The starting design is a 122-residue nanobody that sits against a mostly helical surface of GfV-B39-ORF1, a protein from Ichnoviriform. The target sequence may represent a single domain. Every structure and binding effect described here is computed, not measured.

Target: MIHTPTIDELQTIDQIVGRIRSRQLTLSQFRPNDELSDNQRRLKENFNHQLKCMIDYLMILVQDLDVIPQGAAAILHST

Starting nanobody: QVQLQESGGGLVQAGGSLRLSCAASGTTISKYPMGWYRQAPGKERELVASIGTSGRTYYADSVKGRFTISRDNAKNTVYLQMNSLKPEDTAVYYCAVHDKSRINPGEPYAYWGQGTQVTVSS

Modelled complex:
């Protein structure tokens, strides 16, 4: 059923949006791949994977909502 | 206790089709978003498709237009219809229940099936 977000859902969405934004910022600070060590490259790959997982989870959280919170909408529309 | 049983996997030629089924017991799937994930050897598990309690669907870009998720609440079963299969679709496919009461922020699903192997030959 389509429903209005509960307080718990809003809190979870806000936490995930915050984590996504933090990971996006961290990823934007990596230098080009050819300037990265093997360890730095692995870390960047892990962060990209985590980001993808968090965005997928955000989609699942908002999938049945009648209103998508602004922060979530901004993330999902930029993809 | 929640149990998810996937079936319908197998070996198929490229361009072929398969229909996966996920029979659930110990829970009522109409209450939860349901998903299909896949994991190829040496890769991380990835979301393939999701269906919400409203019937809204979401698909990964790599399968959009080729795969269809559906549910039959009367049979407590979720399906994944896979058409126009490609060798890169080769993976173990897992059914999952999104249960908010068991959500770990790093692990968005609480219950997983055992998986069913899909192998697409060229």
């Amino acid at each position: 059923m389509i429903h209005t977000p509960t307080i718990d859902e809003l809190q979870t969405i806000d936490q995930i949006v915050g984590r996504i934004r933090s990971r996006q910022l961290t990823l934007s600070q990596f230098r080009p791949n050819d300037e990265l060590s093997d360890n730095q490259r692995r870390l960047k790959e892990n962060f990209n994977h985590q980001l993808k997982c968090m965005i997928d989870y955000l989609m699942i959280l908002v999938q049945d909502l009648d209103v998508i919170p602004q922060g979530a909408a901004a993330i999902l529309h930029s993809t | 206790q929640v149990q998810l049983q996937e079936s319908g996997g197998g070996l198929v030629q490229a361009g072929g089709s398969l229909r996966l089924s996920c029979a659930a017991s110990g829970t009522t799937i109409s209450k939860y978003p349901m998903g299909w994930y896949r994991q190829a050897p040496g890769k991380e598990r990835e979301l393939v498709a999701s269906i919400g309690t409203s019937g809204r669907t979401y698909y990964a870009d790599s399968v959009k237009g080729r795969f269809t998720i559906s549910r039959d609440n009367a049979k407590n079963t979720v399906y994944l219809q896979m058409n126009s299969l490609k060798p890169e679709d080769t993976a173990v496919y897992y059914c999952a229940v999104h249960d908010k009461s068991r959500i770990n922020p790093g692990e968005p699903y609480a219950y997983w099936g055992q998986g069913t192997q899909v192998t697409v030959s060229s």

Numbering runs sequentially along each chain and follows no antibody scheme. The nanobody's CDR2 loop lies at the end of a target helix, where Ser50, Gly52 and Arg56 hydrogen-bond to target Gln63, and Thr53 and Ser54 to target Asp64. Further along, the binder's Pro33, Tyr58, His98, Ile103 and Pro108 cover a patch formed by target Tyr57, Met59 and Ile60. Framework residues Glu44 and Leu47 rest against target His49 and Asp56, and Lys100 in CDR3 forms a salt bridge with target Glu9. Each design is made from the running best, initially this nanobody, and compared with it.

Thr53Leu/Ser54Gly/Pro108Leu is predicted to be severely damaging. The CDR2 swaps remove the hydroxyls that bond to target Asp64, while the CDR3 swap replaces a proline lying against target Tyr57. No reliable placement emerges for this design, so the lost bonds are only a plausible cause.

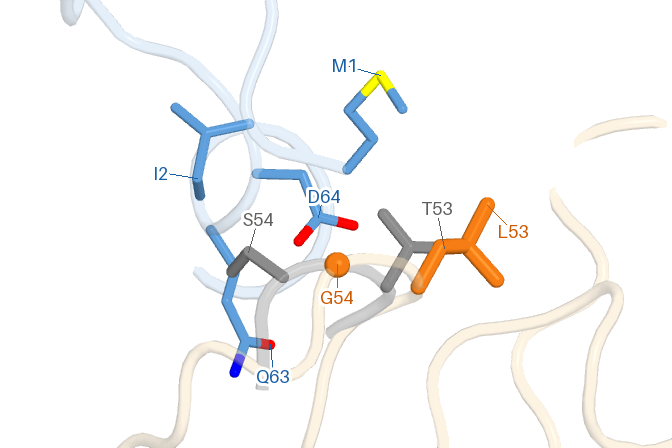
Ser54Gly and Thr53Leu near target Met1, Ile2, Gln63 and Asp64, with old side chains in gray, new ones in orange and target residues in blue. Each close-up shows one of several predicted models, with close polar atoms joined by dashes; a bond that most other predictions lack is treated as absent in the text.

Ser54Gly/Tyr58Trp/Pro108Glu is a poorer predicted binder. Gly54 bonds through its backbone to target Met1 and Asp64 but lacks serine's side-chain bond, and Trp58 meets target Met59 as tyrosine did. Glu108 leaves target Tyr57 for His49 and Cys53. The nanobody shifts and loses its salt bridge to target Glu9, and the new contacts apparently do not repay the losses.

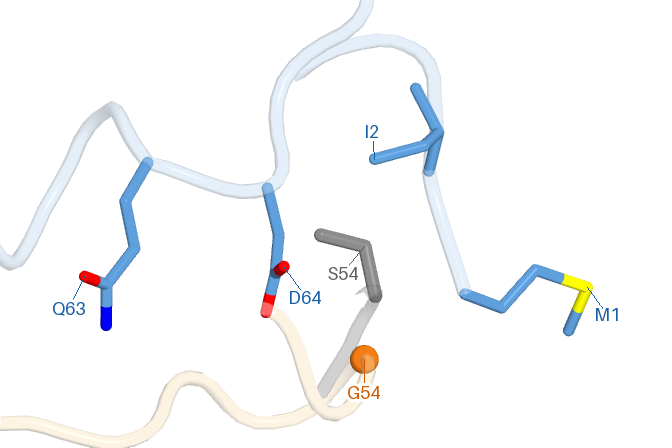
Ser54Gly beside target Met1, Ile2, Gln63 and Asp64.

With Gly52Lys/Ser54Asn/Pro105Lys, the nanobody is a much poorer predicted binder. The backbone of Gly52 normally bonds to target Gln63, and a long lysine may not fit there, especially with Ser54 also enlarged. Pro105 only grazed target Arg19. The new complex is too uncertain to confirm any crowding.

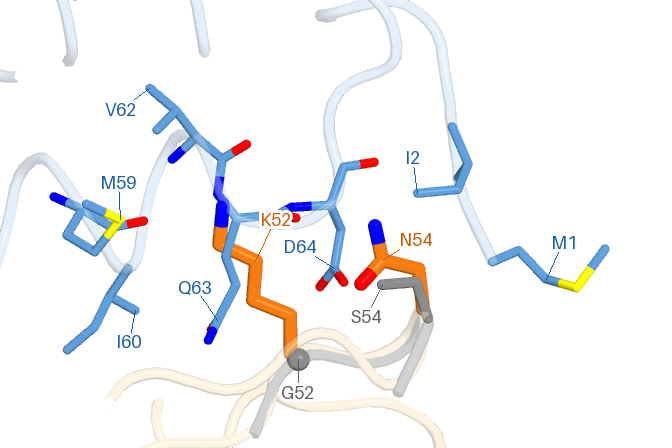
Gly52Lys and Ser54Asn laid onto the earlier design's pose, near target Met1, Ile60, Gln63 and Asp64.

Ser54Met/Arg56Tyr/Lys100His is predicted to be highly damaging, and yields no dependable pose. Methionine cannot reproduce the Ser54 hydroxyl bond to target Asp64, and tyrosine is an unlikely substitute for Arg56, which bonds to the backbone of target Gln63 and Leu65. A mostly neutral His100 would also be a weak partner for target Glu9.

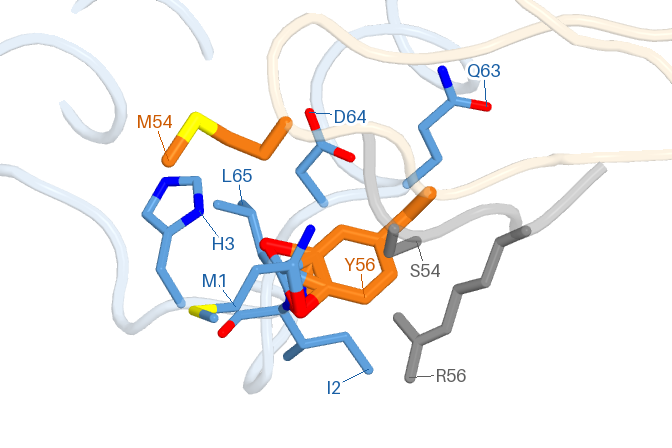
Arg56Tyr and Ser54Met with target Met1, Ile2, His3, Gln63, Asp64 and Leu65.

The swaps Gly52Ser/Thr53Ala/Ser54Pro give a far poorer predicted binder. They rewrite the stretch that holds target Gln63 and Asp64, taking the hydroxyls from binder positions 53 and 54. Proline also lacks a backbone NH and may distort the turn, although the design's own contacts cannot be established.

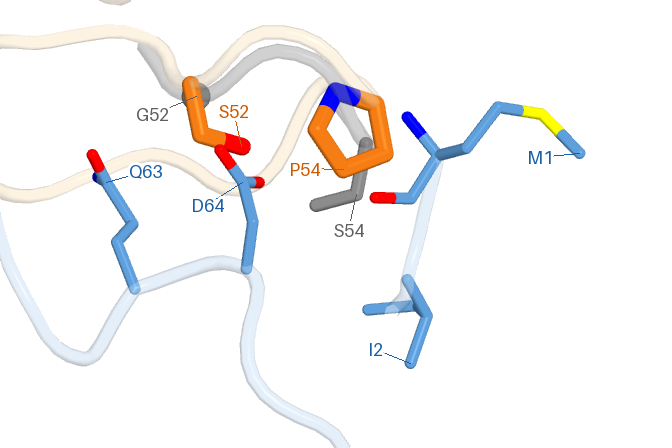
Ser54Pro and Gly52Ser superimposed on the earlier design's pose, beside target Met1, Ile2, Gln63 and Asp64.

Lys31Leu/Thr53Arg/Pro105Gly is predicted to be strongly damaging. Lys31 and Pro105 had little or no contact with the target, so suspicion falls on the loss of Thr53. Arginine complements the charge of target Asp64 but may be too long to replace a close hydroxyl bond. There is no trustworthy pose in which to check this.

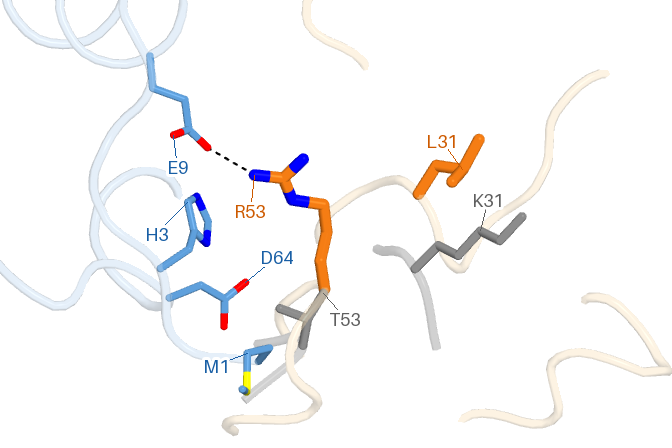
Thr53Arg and Lys31Leu with target Met1, His3, Glu9 and Asp64.

Ser54Gln/Gly55Ala/His98Pro makes a much poorer predicted binder, whose position on the target is unresolved. The first two swaps add bulk to the turn beside target Asp64, and the third removes a ring that lay against target Tyr57 and Ile60. Either region could account for the result.

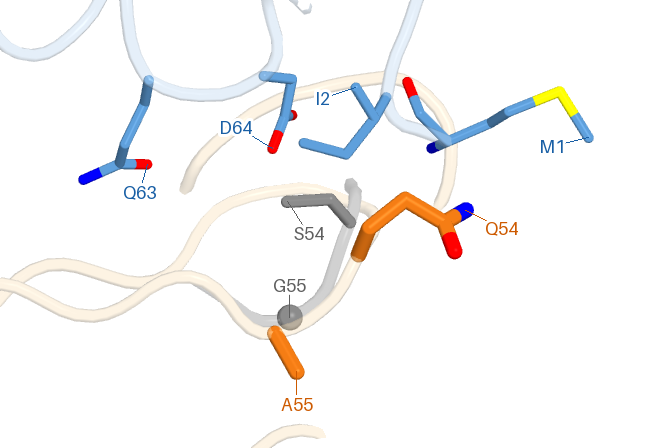
Ser54Gln and Gly55Ala near target Met1, Ile2, Gln63 and Asp64.

Ser50His/Gly55Tyr/Tyr58Asn is predicted to be tolerated, with no real change, and is not carried forward. His50 keeps a hydrogen bond to target Gln63 and adds packing against target Met59 and Ile60. Asn58 gives up tyrosine's contact with that methionine, and Tyr55 finds no steady partner. Gain and loss may simply cancel.

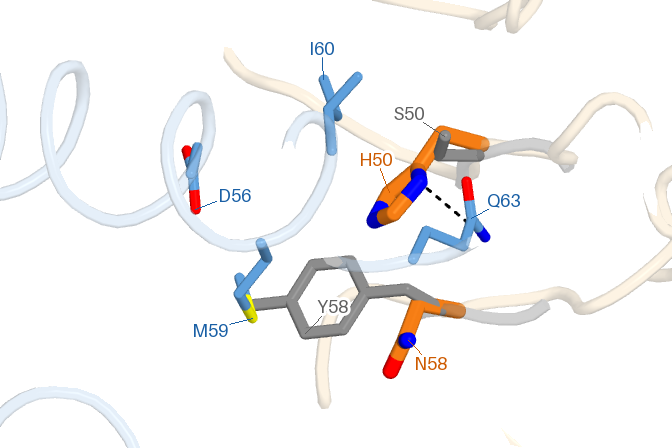
Ser50His and Tyr58Asn with target Asp56, Met59, Ile60 and Gln63.

The combination Arg56Leu/Tyr58Asn/Lys100Ile is predicted to be very damaging, and cannot be placed reliably. Aliphatic side chains can make neither Arg56's bonds to the target backbone nor Lys100's salt bridge. Since Tyr58Asn also appears in the tolerated design, these polar losses are the likelier cause, though His50 may have compensated there.

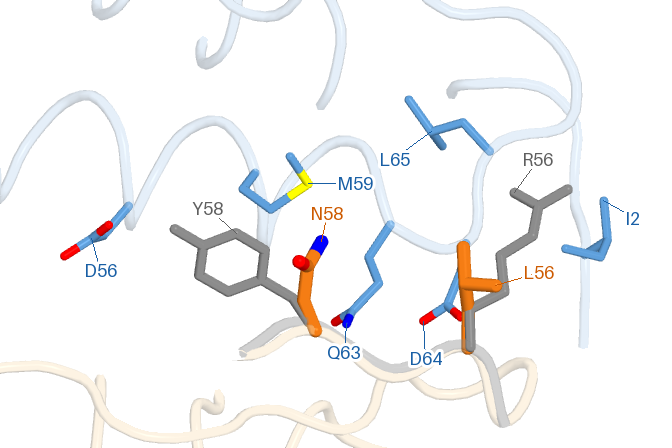
Arg56Leu and Tyr58Asn laid onto the earlier design's pose, near target Ile2, Asp56, Met59, Gln63 and Leu65.

Pro33Leu/Ser50Asn/Gly55His is a far poorer predicted binder. Pro33 rested on target Ile60, Ser50 bonded to target Gln63, and Gly55 brushed target Asp64. Enlarging all three could crowd the interface, but without a credible complex no single swap can be blamed.

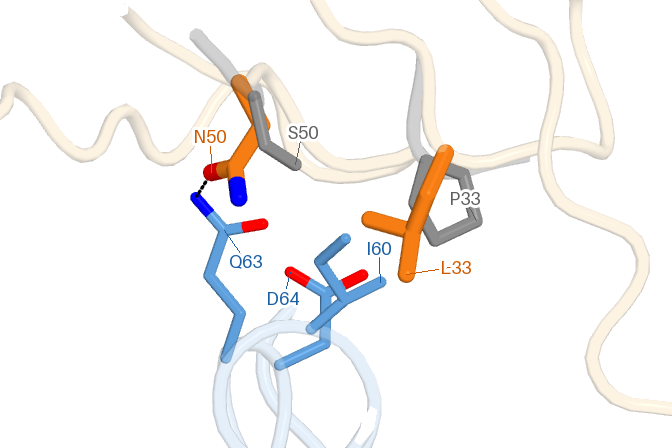
Pro33Leu and Ser50Asn beside target Ile60, Gln63 and Asp64.

Ser50Ala/Ile51Gln/Gly106Asn is predicted to be damaging. Ala50 touches target Ile60 but gives up serine's bonds to target Gln63, and as the nanobody shifts, Gly52 loses its bond to that glutamine too. Gln51 makes no lasting contact. A new backbone bond from Asn106 to target His49 seems insufficient to compensate.

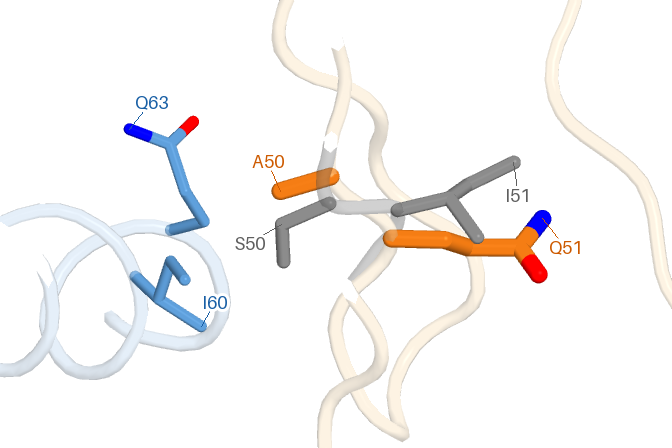
Ser50Ala and Ile51Gln with target Ile60 and Gln63.

Ser50Asn/Ile51Phe/Gly106Lys gives a poorer predicted binder. Asn50 still bonds to target Gln63 and now meets target Ile60, while Phe51 and Lys106 only skim the surface. These contacts do not explain the decline.

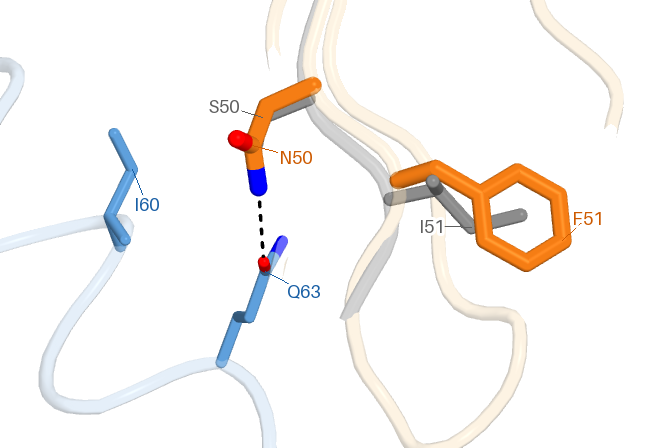
Ser50Asn and Ile51Phe with target Ile60 and Gln63.

Ser50Asn/Thr53Ser/Asn104Gly is predicted to be advantageous and becomes the running best. Ser53 keeps threonine's bonds to target Asp64 and adds bonds to the backbone of target Met1, perhaps because shedding a methyl group allows a closer approach. Asn50 again engages target Ile60 and Gln63, and Gly104 lightly touches target Tyr57, where asparagine had no steady contact. Elsewhere, Tyr58 gains a bond to target Asp56 and Gly52 loses its bond to target Gln63. Asn50 also occurs in poorer designs, so it does not ensure a gain.

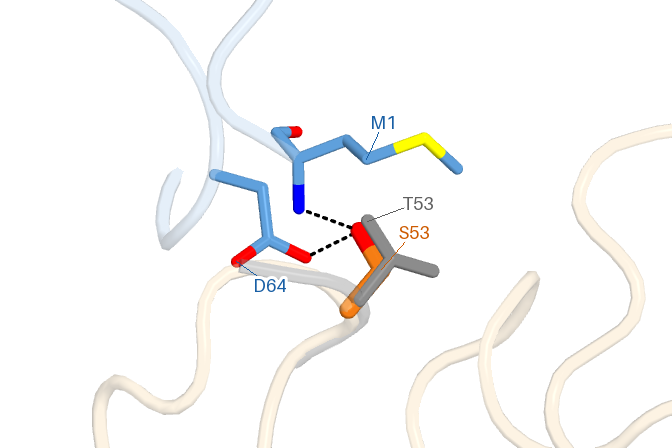
Thr53Ser beside target Met1 and Asp64.

Adding Pro33Ala/Pro105Ala/Gly106Phe produces a much better predicted binder, and all three swaps join the running best. Where glycine offered no side chain, Phe106 lays a ring against target Gln50 and Met54, and methionine's flexible, nonpolar side chain suits an aromatic partner. Ala105 exchanges proline's packing against target Arg19 for a backbone hydrogen bond. Ala33 draws back from target Ile60, while Lys100 leaves target Glu9 and engages that isoleucine, with a salt bridge to target Asp64. The ring is an appealing explanation, but removing the prolines may also let the loops settle.

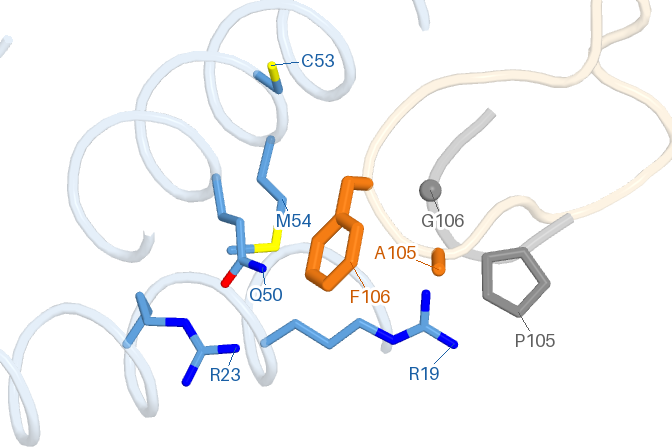
Gly106Phe and Pro105Ala near target Arg19, Arg23, Gln50, Cys53 and Met54.

Asn50Ser/Lys100Arg/Gly104Asn is a poorer predicted binder than this new running best. Arg100 preserves the salt bridge to target Asp64, but both it and Ser50 lose their predecessors' contact with target Ile60. Asn104 keeps glycine's backbone bond to target Tyr57 and drops the one to target Arg19, while neighbouring Ile103 leaves target Gln15 and Ile16. Together these changes suggest a less snug CDR3.

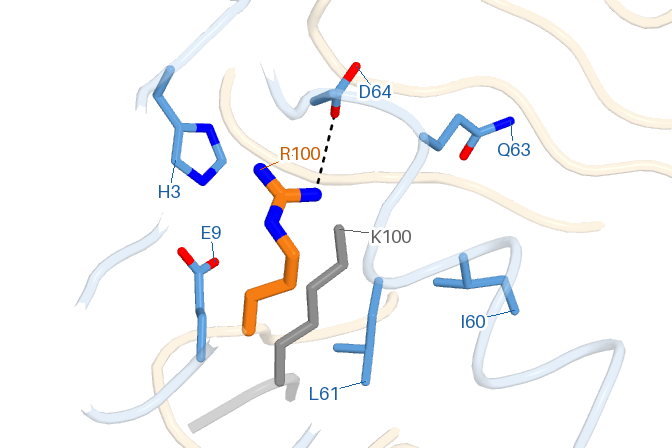
Lys100Arg among target His3, Glu9, Ile60, Leu61, Gln63 and Asp64.

Ala33Pro/Gly104Thr/Phe106Gly is predicted to be severely damaging. Gly106 makes a backbone bond to target Arg19, but the ring's contact with target Gln50 and Met54 is gone, and Thr104 loses the bonds that glycine made. Pro33 returns to target Ile60 as Lys100 swings back to target Glu9, hinting that the proline and lysine compete for space. The cost cannot be divided among the swaps.

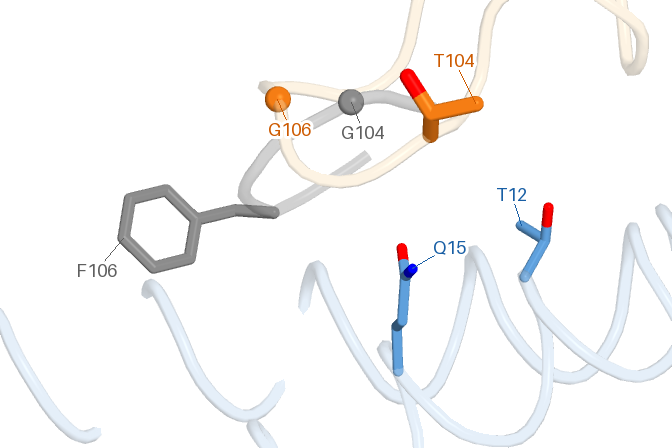
Phe106Gly and Gly104Thr, with the old binder laid onto the new pose and target Thr12 and Gln15 drawn.

Ser53Asn/Ser54Leu/Ala105Pro yields a much poorer predicted binder with no well-defined pose. Both serine hydroxyls facing target Asp64 disappear, and proline may disturb the backbone bond from position 105 to target Arg19. Earlier designs sit on the target with Pro105 present, which makes the CDR2 swaps the stronger suspects.

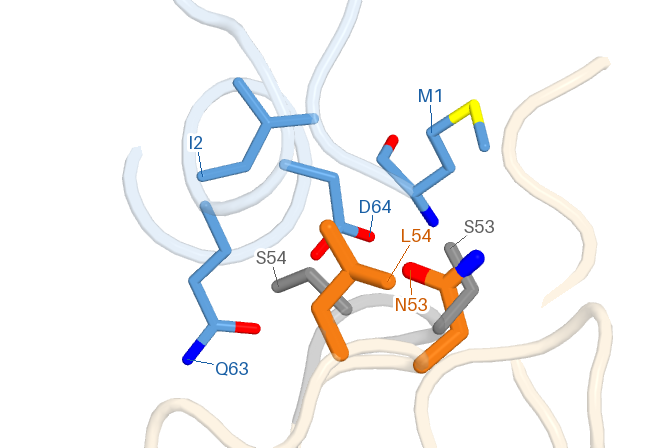
Ser54Leu and Ser53Asn beside target Met1, Ile2, Gln63 and Asp64.

The best design overall carries Pro33Ala/Ser50Asn/Thr53Ser/Asn104Gly/Pro105Ala/Gly106Phe. It is a far better predicted binder than the starting nanobody, and its interface is modelled with confidence.

Final nanobody: QVQLQESGGGLVQAGGSLRLSCAASGTTISKYAMGWYRQAPGKERELVANIGSSGRTYYADSVKGRFTISRDNAKNTVYLQMNSLKPEDTAVYYCAVHDKSRIGAFEPYAYWGQGTQVTVSS

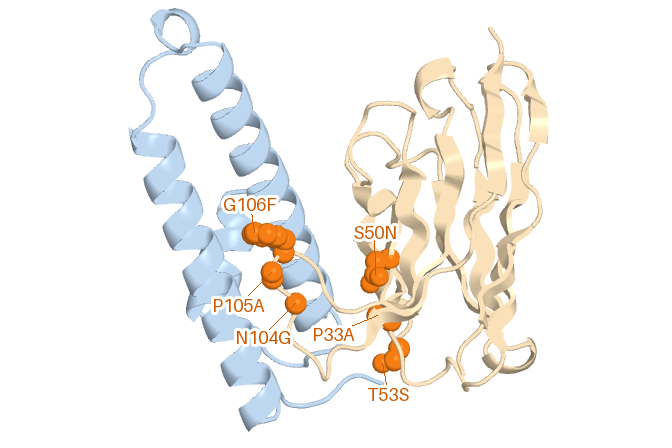
The whole final complex, with the target in pale blue, the binder in pale orange and side chains that differ from the start as orange spheres.

The predictions favor a compact, polar CDR2 turn against target Met1, Gln63 and Asp64. On the binder, that means glycine at 52, small hydroxyl side chains at 53 and 54, and arginine at 56 to reach the target backbone. Position 50 is more flexible, with asparagine or histidine able to bond to target Gln63 while touching Ile60. Along the same helix, binder Tyr58 covers target Asp56 and Met59, and binder Pro108 meets target Tyr57.

In CDR3, they favor lysine at 100 beside target Ile60 and Asp64, accompanied by a small alanine at 33 in CDR1. The preferred loop rests Ile103 against target Thr12, Gln15 and Ile16, offers the backbones of Gly104 and Ala105 to target Arg19, and sets an aromatic ring at 106 against target Gln50 and Met54. Because the swaps come in groups, these preferences describe combinations. The predictions argue against stripping that ring, replacing Arg56 or Lys100 and, most consistently, adding bulk or removing hydroxyls at binder positions 53 and 54.